Student: What is the starting design, and how does it sit?

The target is an outer membrane efflux protein from Bacteroidales, possibly just one domain: MKWQRENLERSVKMQTDLAMENIHLNVQQISSSSESMRQAEKAHDIMRQSFEIGAASYLDLRDSELALTQSRLAYNQSIYNYLVANCDLELLLGNADLNKYNSTTPAQ

The binder is a nanobody, numbered sequentially like the target: QVQLQESGGGLVQPGGSLRLSCAASGDVDSILIMGWYRQSPGKQRELVATITREGLTFHVYSVKGRFTISRENAKNAWYLQMNSLKPEDTGVYYCHAILSSGKESWGQGTQVTVSS

Tutor: It lies against a largely helical surface. Its CDR1 and CDR2 loops meet a hydrophobic stretch including target Ile79, Tyr82 and Leu83, while CDR3 rests on target Val27 and hydrogen-bonds to Ser31. The framework contributes too, with Tyr37 bonding to target Tyr82. All structures and binding effects here are computed estimates, untested by experiment.

Student: What happens with the binder mutations E54W, H96Y and G102N?

Tutor: Predicted binding is reduced. Originally, Glu54 grazes target Tyr75, His96 grazes Tyr82, and the Gly102 backbone bonds to Ser31. All three replacements are larger and may crowd the interface, but the variant has no reliable pose to confirm that.

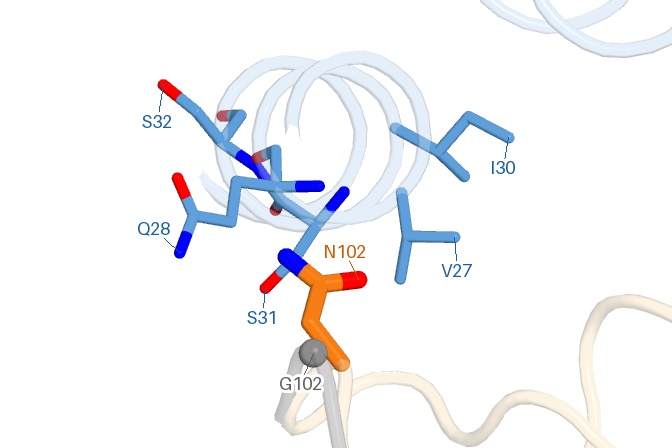
G102N overlaid on the earlier pose near target Gln28 and Ser31, with the old side chain gray, the new orange and target residues blue. Here and below, any dashes link polar atoms that lie close in one sampled model; the text goes by what most predictions agree on, which may be fewer bonds.

Student: And F58I with S100N?

Tutor: This step ranks lower than the baseline. Phe58 in CDR2 lies against target Leu83 and Cys87, and the Ser100 backbone bonds to Ser31. Isoleucine keeps the hydrophobicity but lacks the broad ring; where it settles is uncertain.

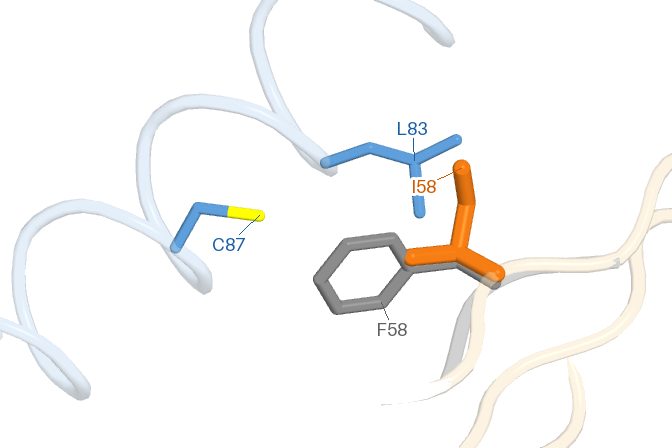
F58I beside target Leu83 and Cys87.

Student: Suppose F58L comes with S101D?

Tutor: The variant is predicted to bind more weakly, and its placement is unclear. Leucine may cover target Leu83 and Cys87 less fully than phenylalanine, while aspartate adds charge where Ser101 only brushes target Ser31.

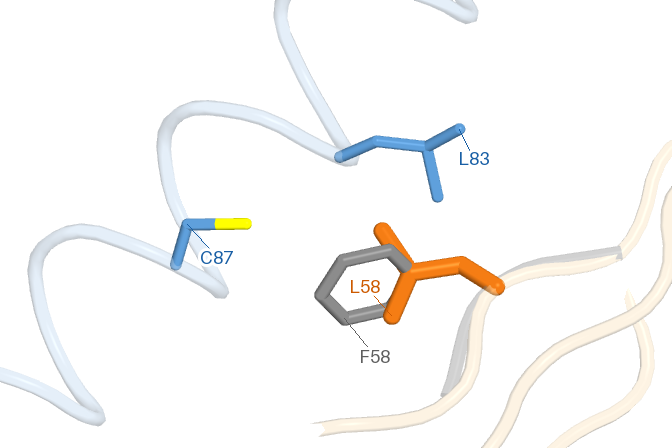
F58L on the earlier pose, beside target Leu83 and Cys87.

Student: What about T52K with F58L?

Tutor: That is far inferior by the score, with no dependable pose. Besides removing the ring, it replaces Thr52, at the edge of target Ile79, with a long, charged lysine that may suit this hydrophobic neighbor poorly.

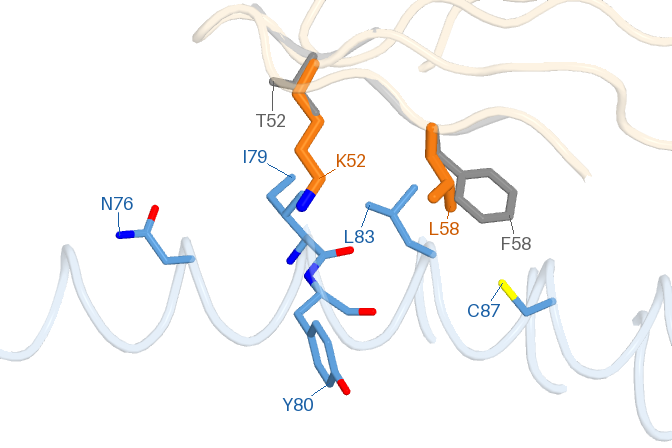
F58L and T52K on the earlier pose, near target Ile79, Leu83 and Cys87.

Student: How do L32R and I33Q fare in CDR1?

Tutor: They rank lower. In the baseline, Leu32 contacts target Ser34, and Ile33 nestles against Ile79 and Tyr82. The new arrangement is unresolved, but burying polar groups there would plausibly cost hydrogen bonds to water.

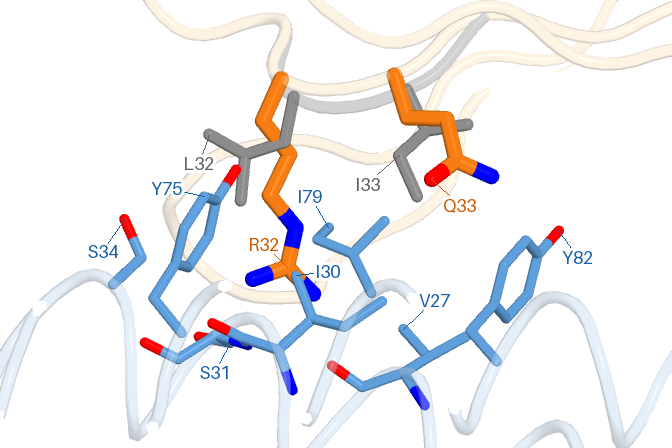
L32R and I33Q on the earlier pose, near target Ser34, Ile79 and Tyr82.

Student: And I33T with F58I?

Tutor: By the model, binding is less likely. Both side chains shrink, perhaps thinning the cover over target Ile79, Tyr82, Leu83 and Cys87, though no trustworthy pose emerges.

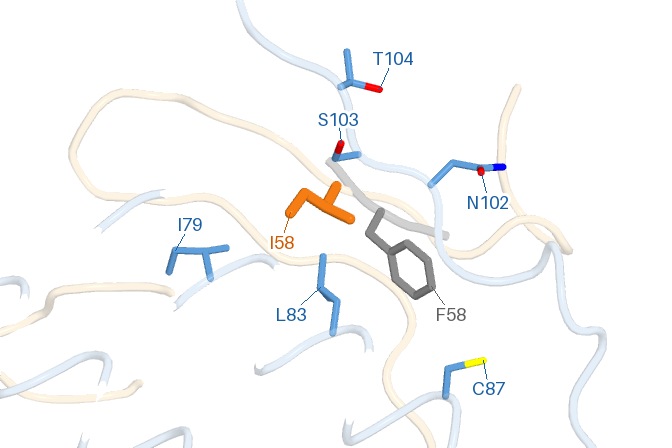
F58I near target Ile79, Leu83 and Cys87.

Student: What do I33L and K103R do?

Tutor: Predicted binding is improved, and both carry into the new baseline. Leu33 keeps the contact with target Tyr82 but gives up Ile79, while binder Ile98 gains target Ile30. Neither lysine nor arginine at 103 steadily touches the target. Leucine's different branching may let neighbors fit better, although the two mutations cannot be separated.

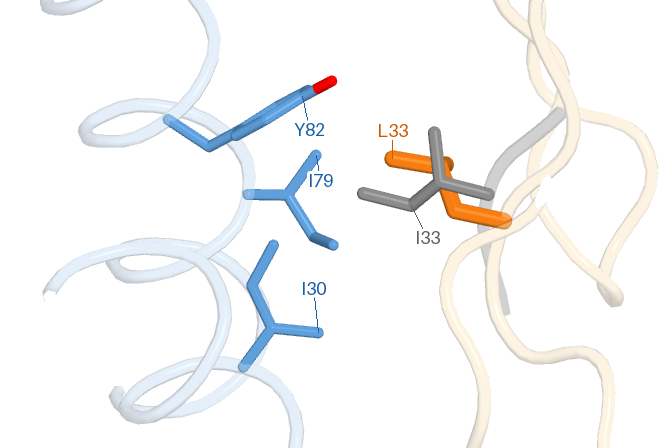
I33L among target Ile30, Ile79 and Tyr82.

Student: From there, F58S and S100N?

Tutor: The pair ranks far lower and cannot be placed with confidence. A small, polar serine would probably leave target Leu83 uncovered. Asparagine might also disturb the backbone bond from position 100 to target Ser31.

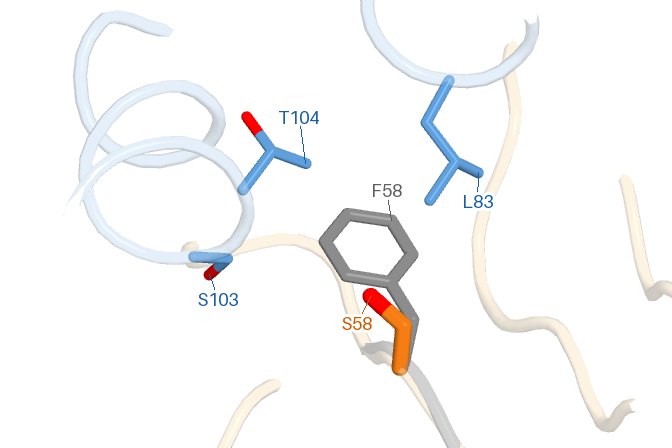
F58S on the earlier pose, near target Leu83.

Student: How about L32Q with E54L?

Tutor: Predicted binding is sharply reduced. Leu32 now rests on target Ile30 and Ser34, where glutamine's amide may fit poorly. Leucine at 54 cannot offer nearby target Tyr75 a side-chain hydrogen bond. Without a settled pose, both explanations are tentative.

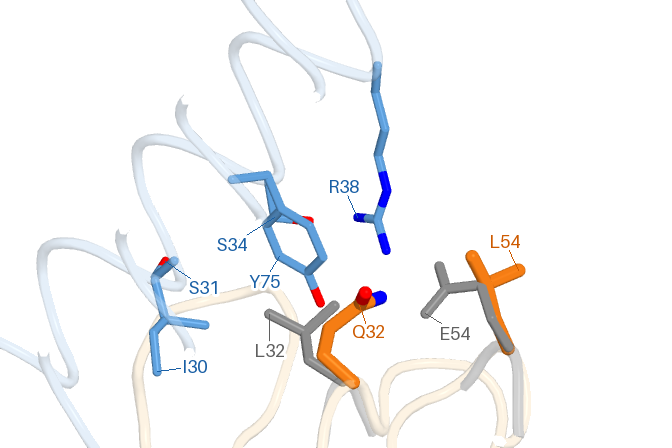
L32Q and E54L on the earlier pose, near target Ile30, Ser34 and Tyr75.

Student: And L33F, I98V and G102D?

Tutor: This variant is far inferior by the score, its position undetermined. Phenylalanine could crowd target Tyr82, and valine shortens a side chain spanning target Val27, Ile30 and Tyr82. Aspartate adds bulk and charge where the glycine backbone bonds to target Gln28 and Ser31.

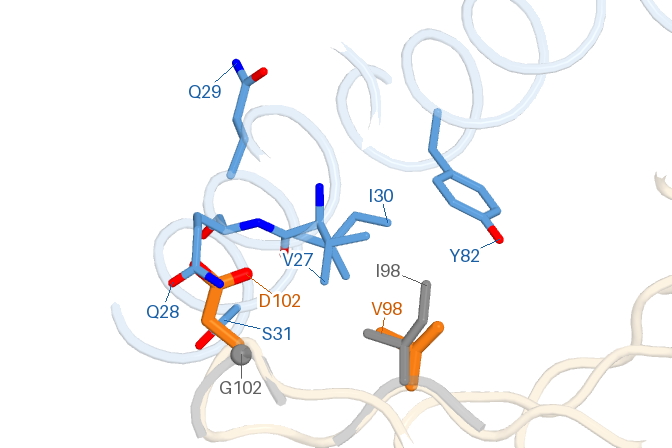
G102D and I98V on the earlier pose, near target Val27, Gln28, Ser31 and Tyr82.

Student: What comes of L32Y, S100N and G102Q?

Tutor: They are predicted to bind much more weakly. Each enlarges a residue near target Ile30 or Ser31. No convincing pose results, but I suspect there is little room where CDR3's backbone meets that helix.

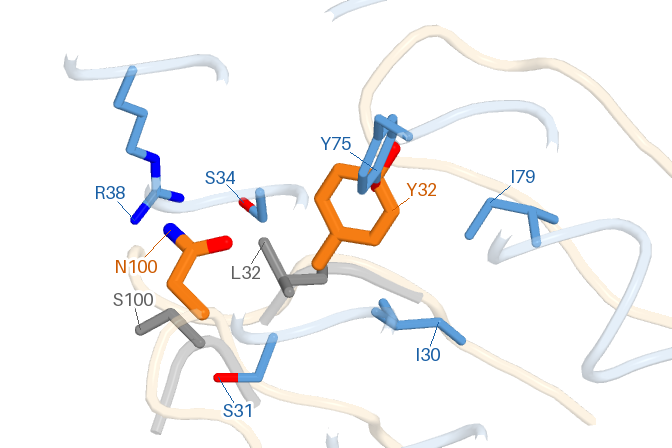
L32Y and S100N on the earlier pose, near target Ile30, Ser31 and Ser34.

Student: And H96F with G102N?

Tutor: Binding is much less likely, by the model, and the geometry is uncertain. His96 only skims target Tyr82, so phenylalanine's effect is hard to read. Losing Gly102 may matter because glycine allows close approach and unusual backbone angles.

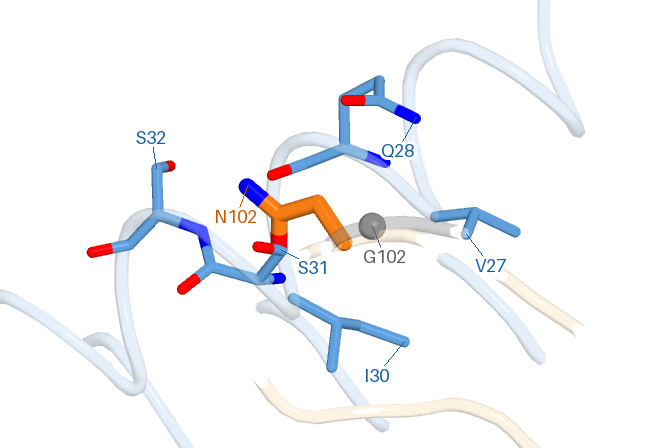
G102N on the earlier pose, near target Gln28 and Ser31.

Student: What if L32Y accompanies G102H?

Tutor: That ranks far lower, with no secure placement. Rings replace the leucine against target Ile30 and Ser34 and the glycine against Gln28 and Ser31. Either could be too bulky.

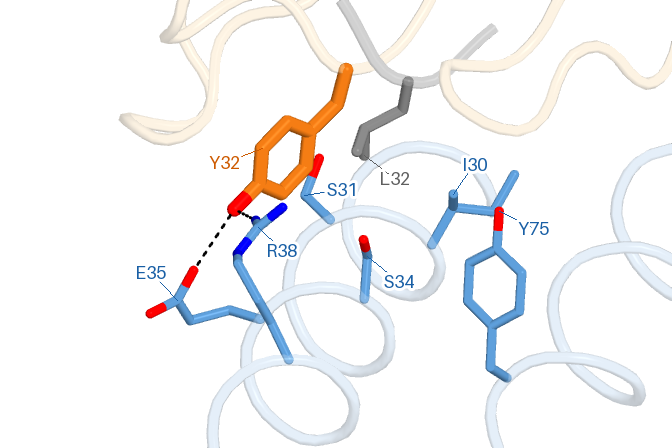
L32Y near target Ile30, Ser31 and Ser34.

Student: What about L32I, L56F and S101R?

Tutor: The variant is superior by the score, so all three join the baseline. Ile32 keeps target Ser34 and trades Ile30 for Ser31 and Tyr75. Phe56, like the leucine before it, has no steady contact, and Arg101 only brushes target Gln28 and Ser31. Binder Glu54 now packs against and hydrogen-bonds to target Tyr75, and binder Thr52 meets Ile79, though Ser100 loses its backbone bond. The gain may reflect better seating around Tyr75, but no single mutation can be credited.

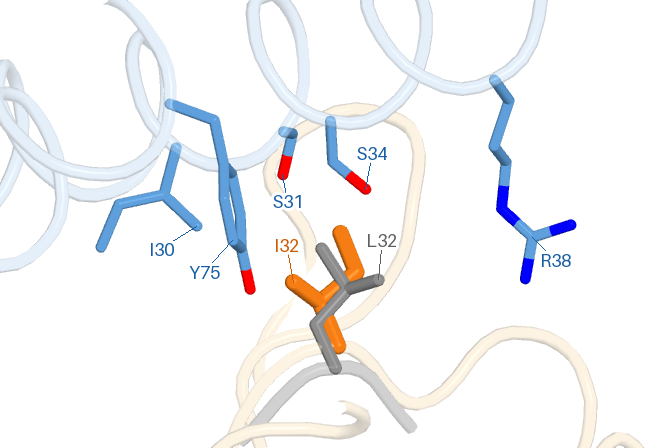
L32I among target Ser31, Ser34 and Tyr75.

Student: And E54D, R101E and G102P?

Tutor: Predicted binding falls steeply, and the model finds no firm pose. The shorter aspartate may not reach target Tyr75, and position 101 reverses charge. Proline restricts the backbone and lacks an amide hydrogen, which could disrupt bonding to target Gln28 and Ser31.

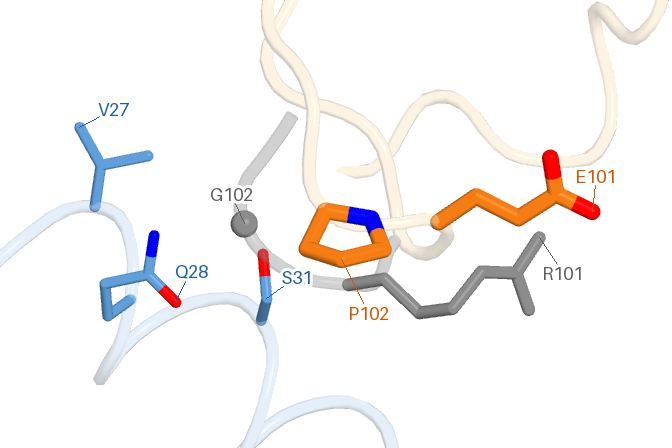
G102P and R101E on the earlier pose, near target Val27, Gln28 and Ser31.

Student: How do T50A and T57I turn out?

Tutor: This design is predicted to bind more tightly, and both are kept. Their own contacts don't explain it: Ala50 loses threonine's faint touch on target Leu83, and position 57 has no steady contact before or after. The pose shifts, however. Binder Leu47 gains target Tyr82, the Arg101 backbone bonds to Ser31, and Glu104 bonds to His24. Binder Glu46 no longer sits near target Glu90, possibly easing repulsion, while binder Gln44 and Thr52 lose target Leu93 and Ile79, respectively.

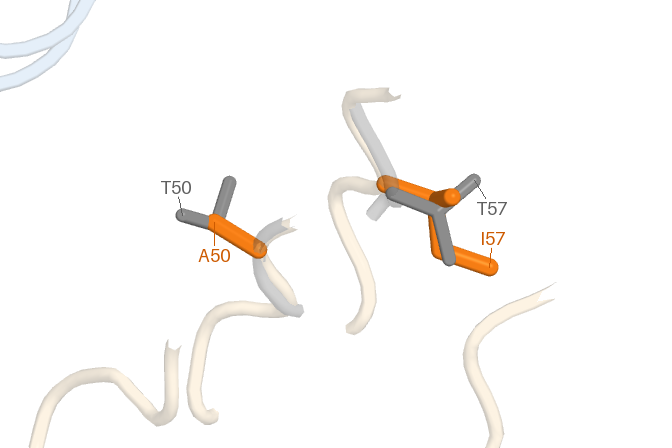
T50A and T57I, with the old binder overlaid on the new pose and no target residue close enough to draw.

Student: Which design is best overall?

Tutor: That one, combining L32I, I33L, T50A, L56F, T57I, S101R and K103R. It ranks far higher than the start, although its predicted interface is only moderately confident.

Its sequence is: QVQLQESGGGLVQPGGSLRLSCAASGDVDSIILMGWYRQSPGKQRELVAAITREGFIFHVYSVKGRFTISRENAKNAWYLQMNSLKPEDTGVYYCHAILSRGRESWGQGTQVTVSS

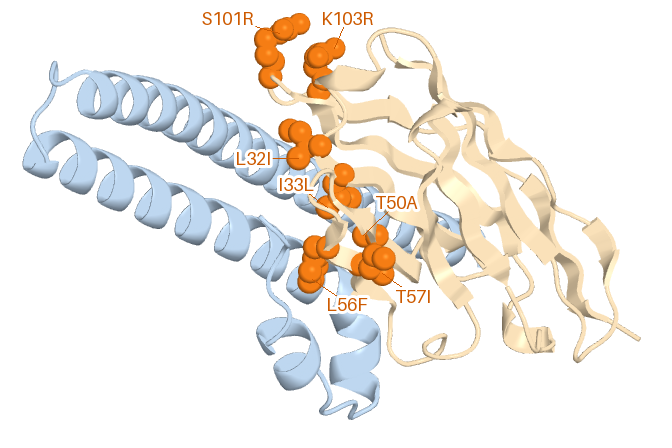
The final complex, with the target pale blue, the binder pale orange and the changed side chains as orange spheres.

Student: So what does this target want from a binder?

Tutor: The predictions favor hydrophobic cover along its helices. Aliphatic side chains suit binder positions 32, 33 and 98: Ile32 meets target Ser31, Ser34 and Tyr75, Leu33 meets Tyr82, and Ile98 spans Val27, Ile30 and Tyr82. In the final model, aromatic Phe56 and Phe58 share target Leu83, reaching Ile79 and Cys87 respectively. From the framework, Leu47 rests on target Tyr82 and Trp106 on Met20.

Polar partners complete the modeled fit. Binder Tyr37 bonds to target Tyr82 and Asn86, Glu54 to Tyr75, and Glu104 to His24. The CDR3 backbone at 99, 101 and 102 bonds to target Ser31, with Gly102 also reaching Gln28.

The predictions disfavor replacing Gly102, shrinking Phe58, putting asparagine at 100, or placing polar or aromatic residues at 32 and 33. Those mutations always come with others, so these are recurring patterns, with no individual effect isolated.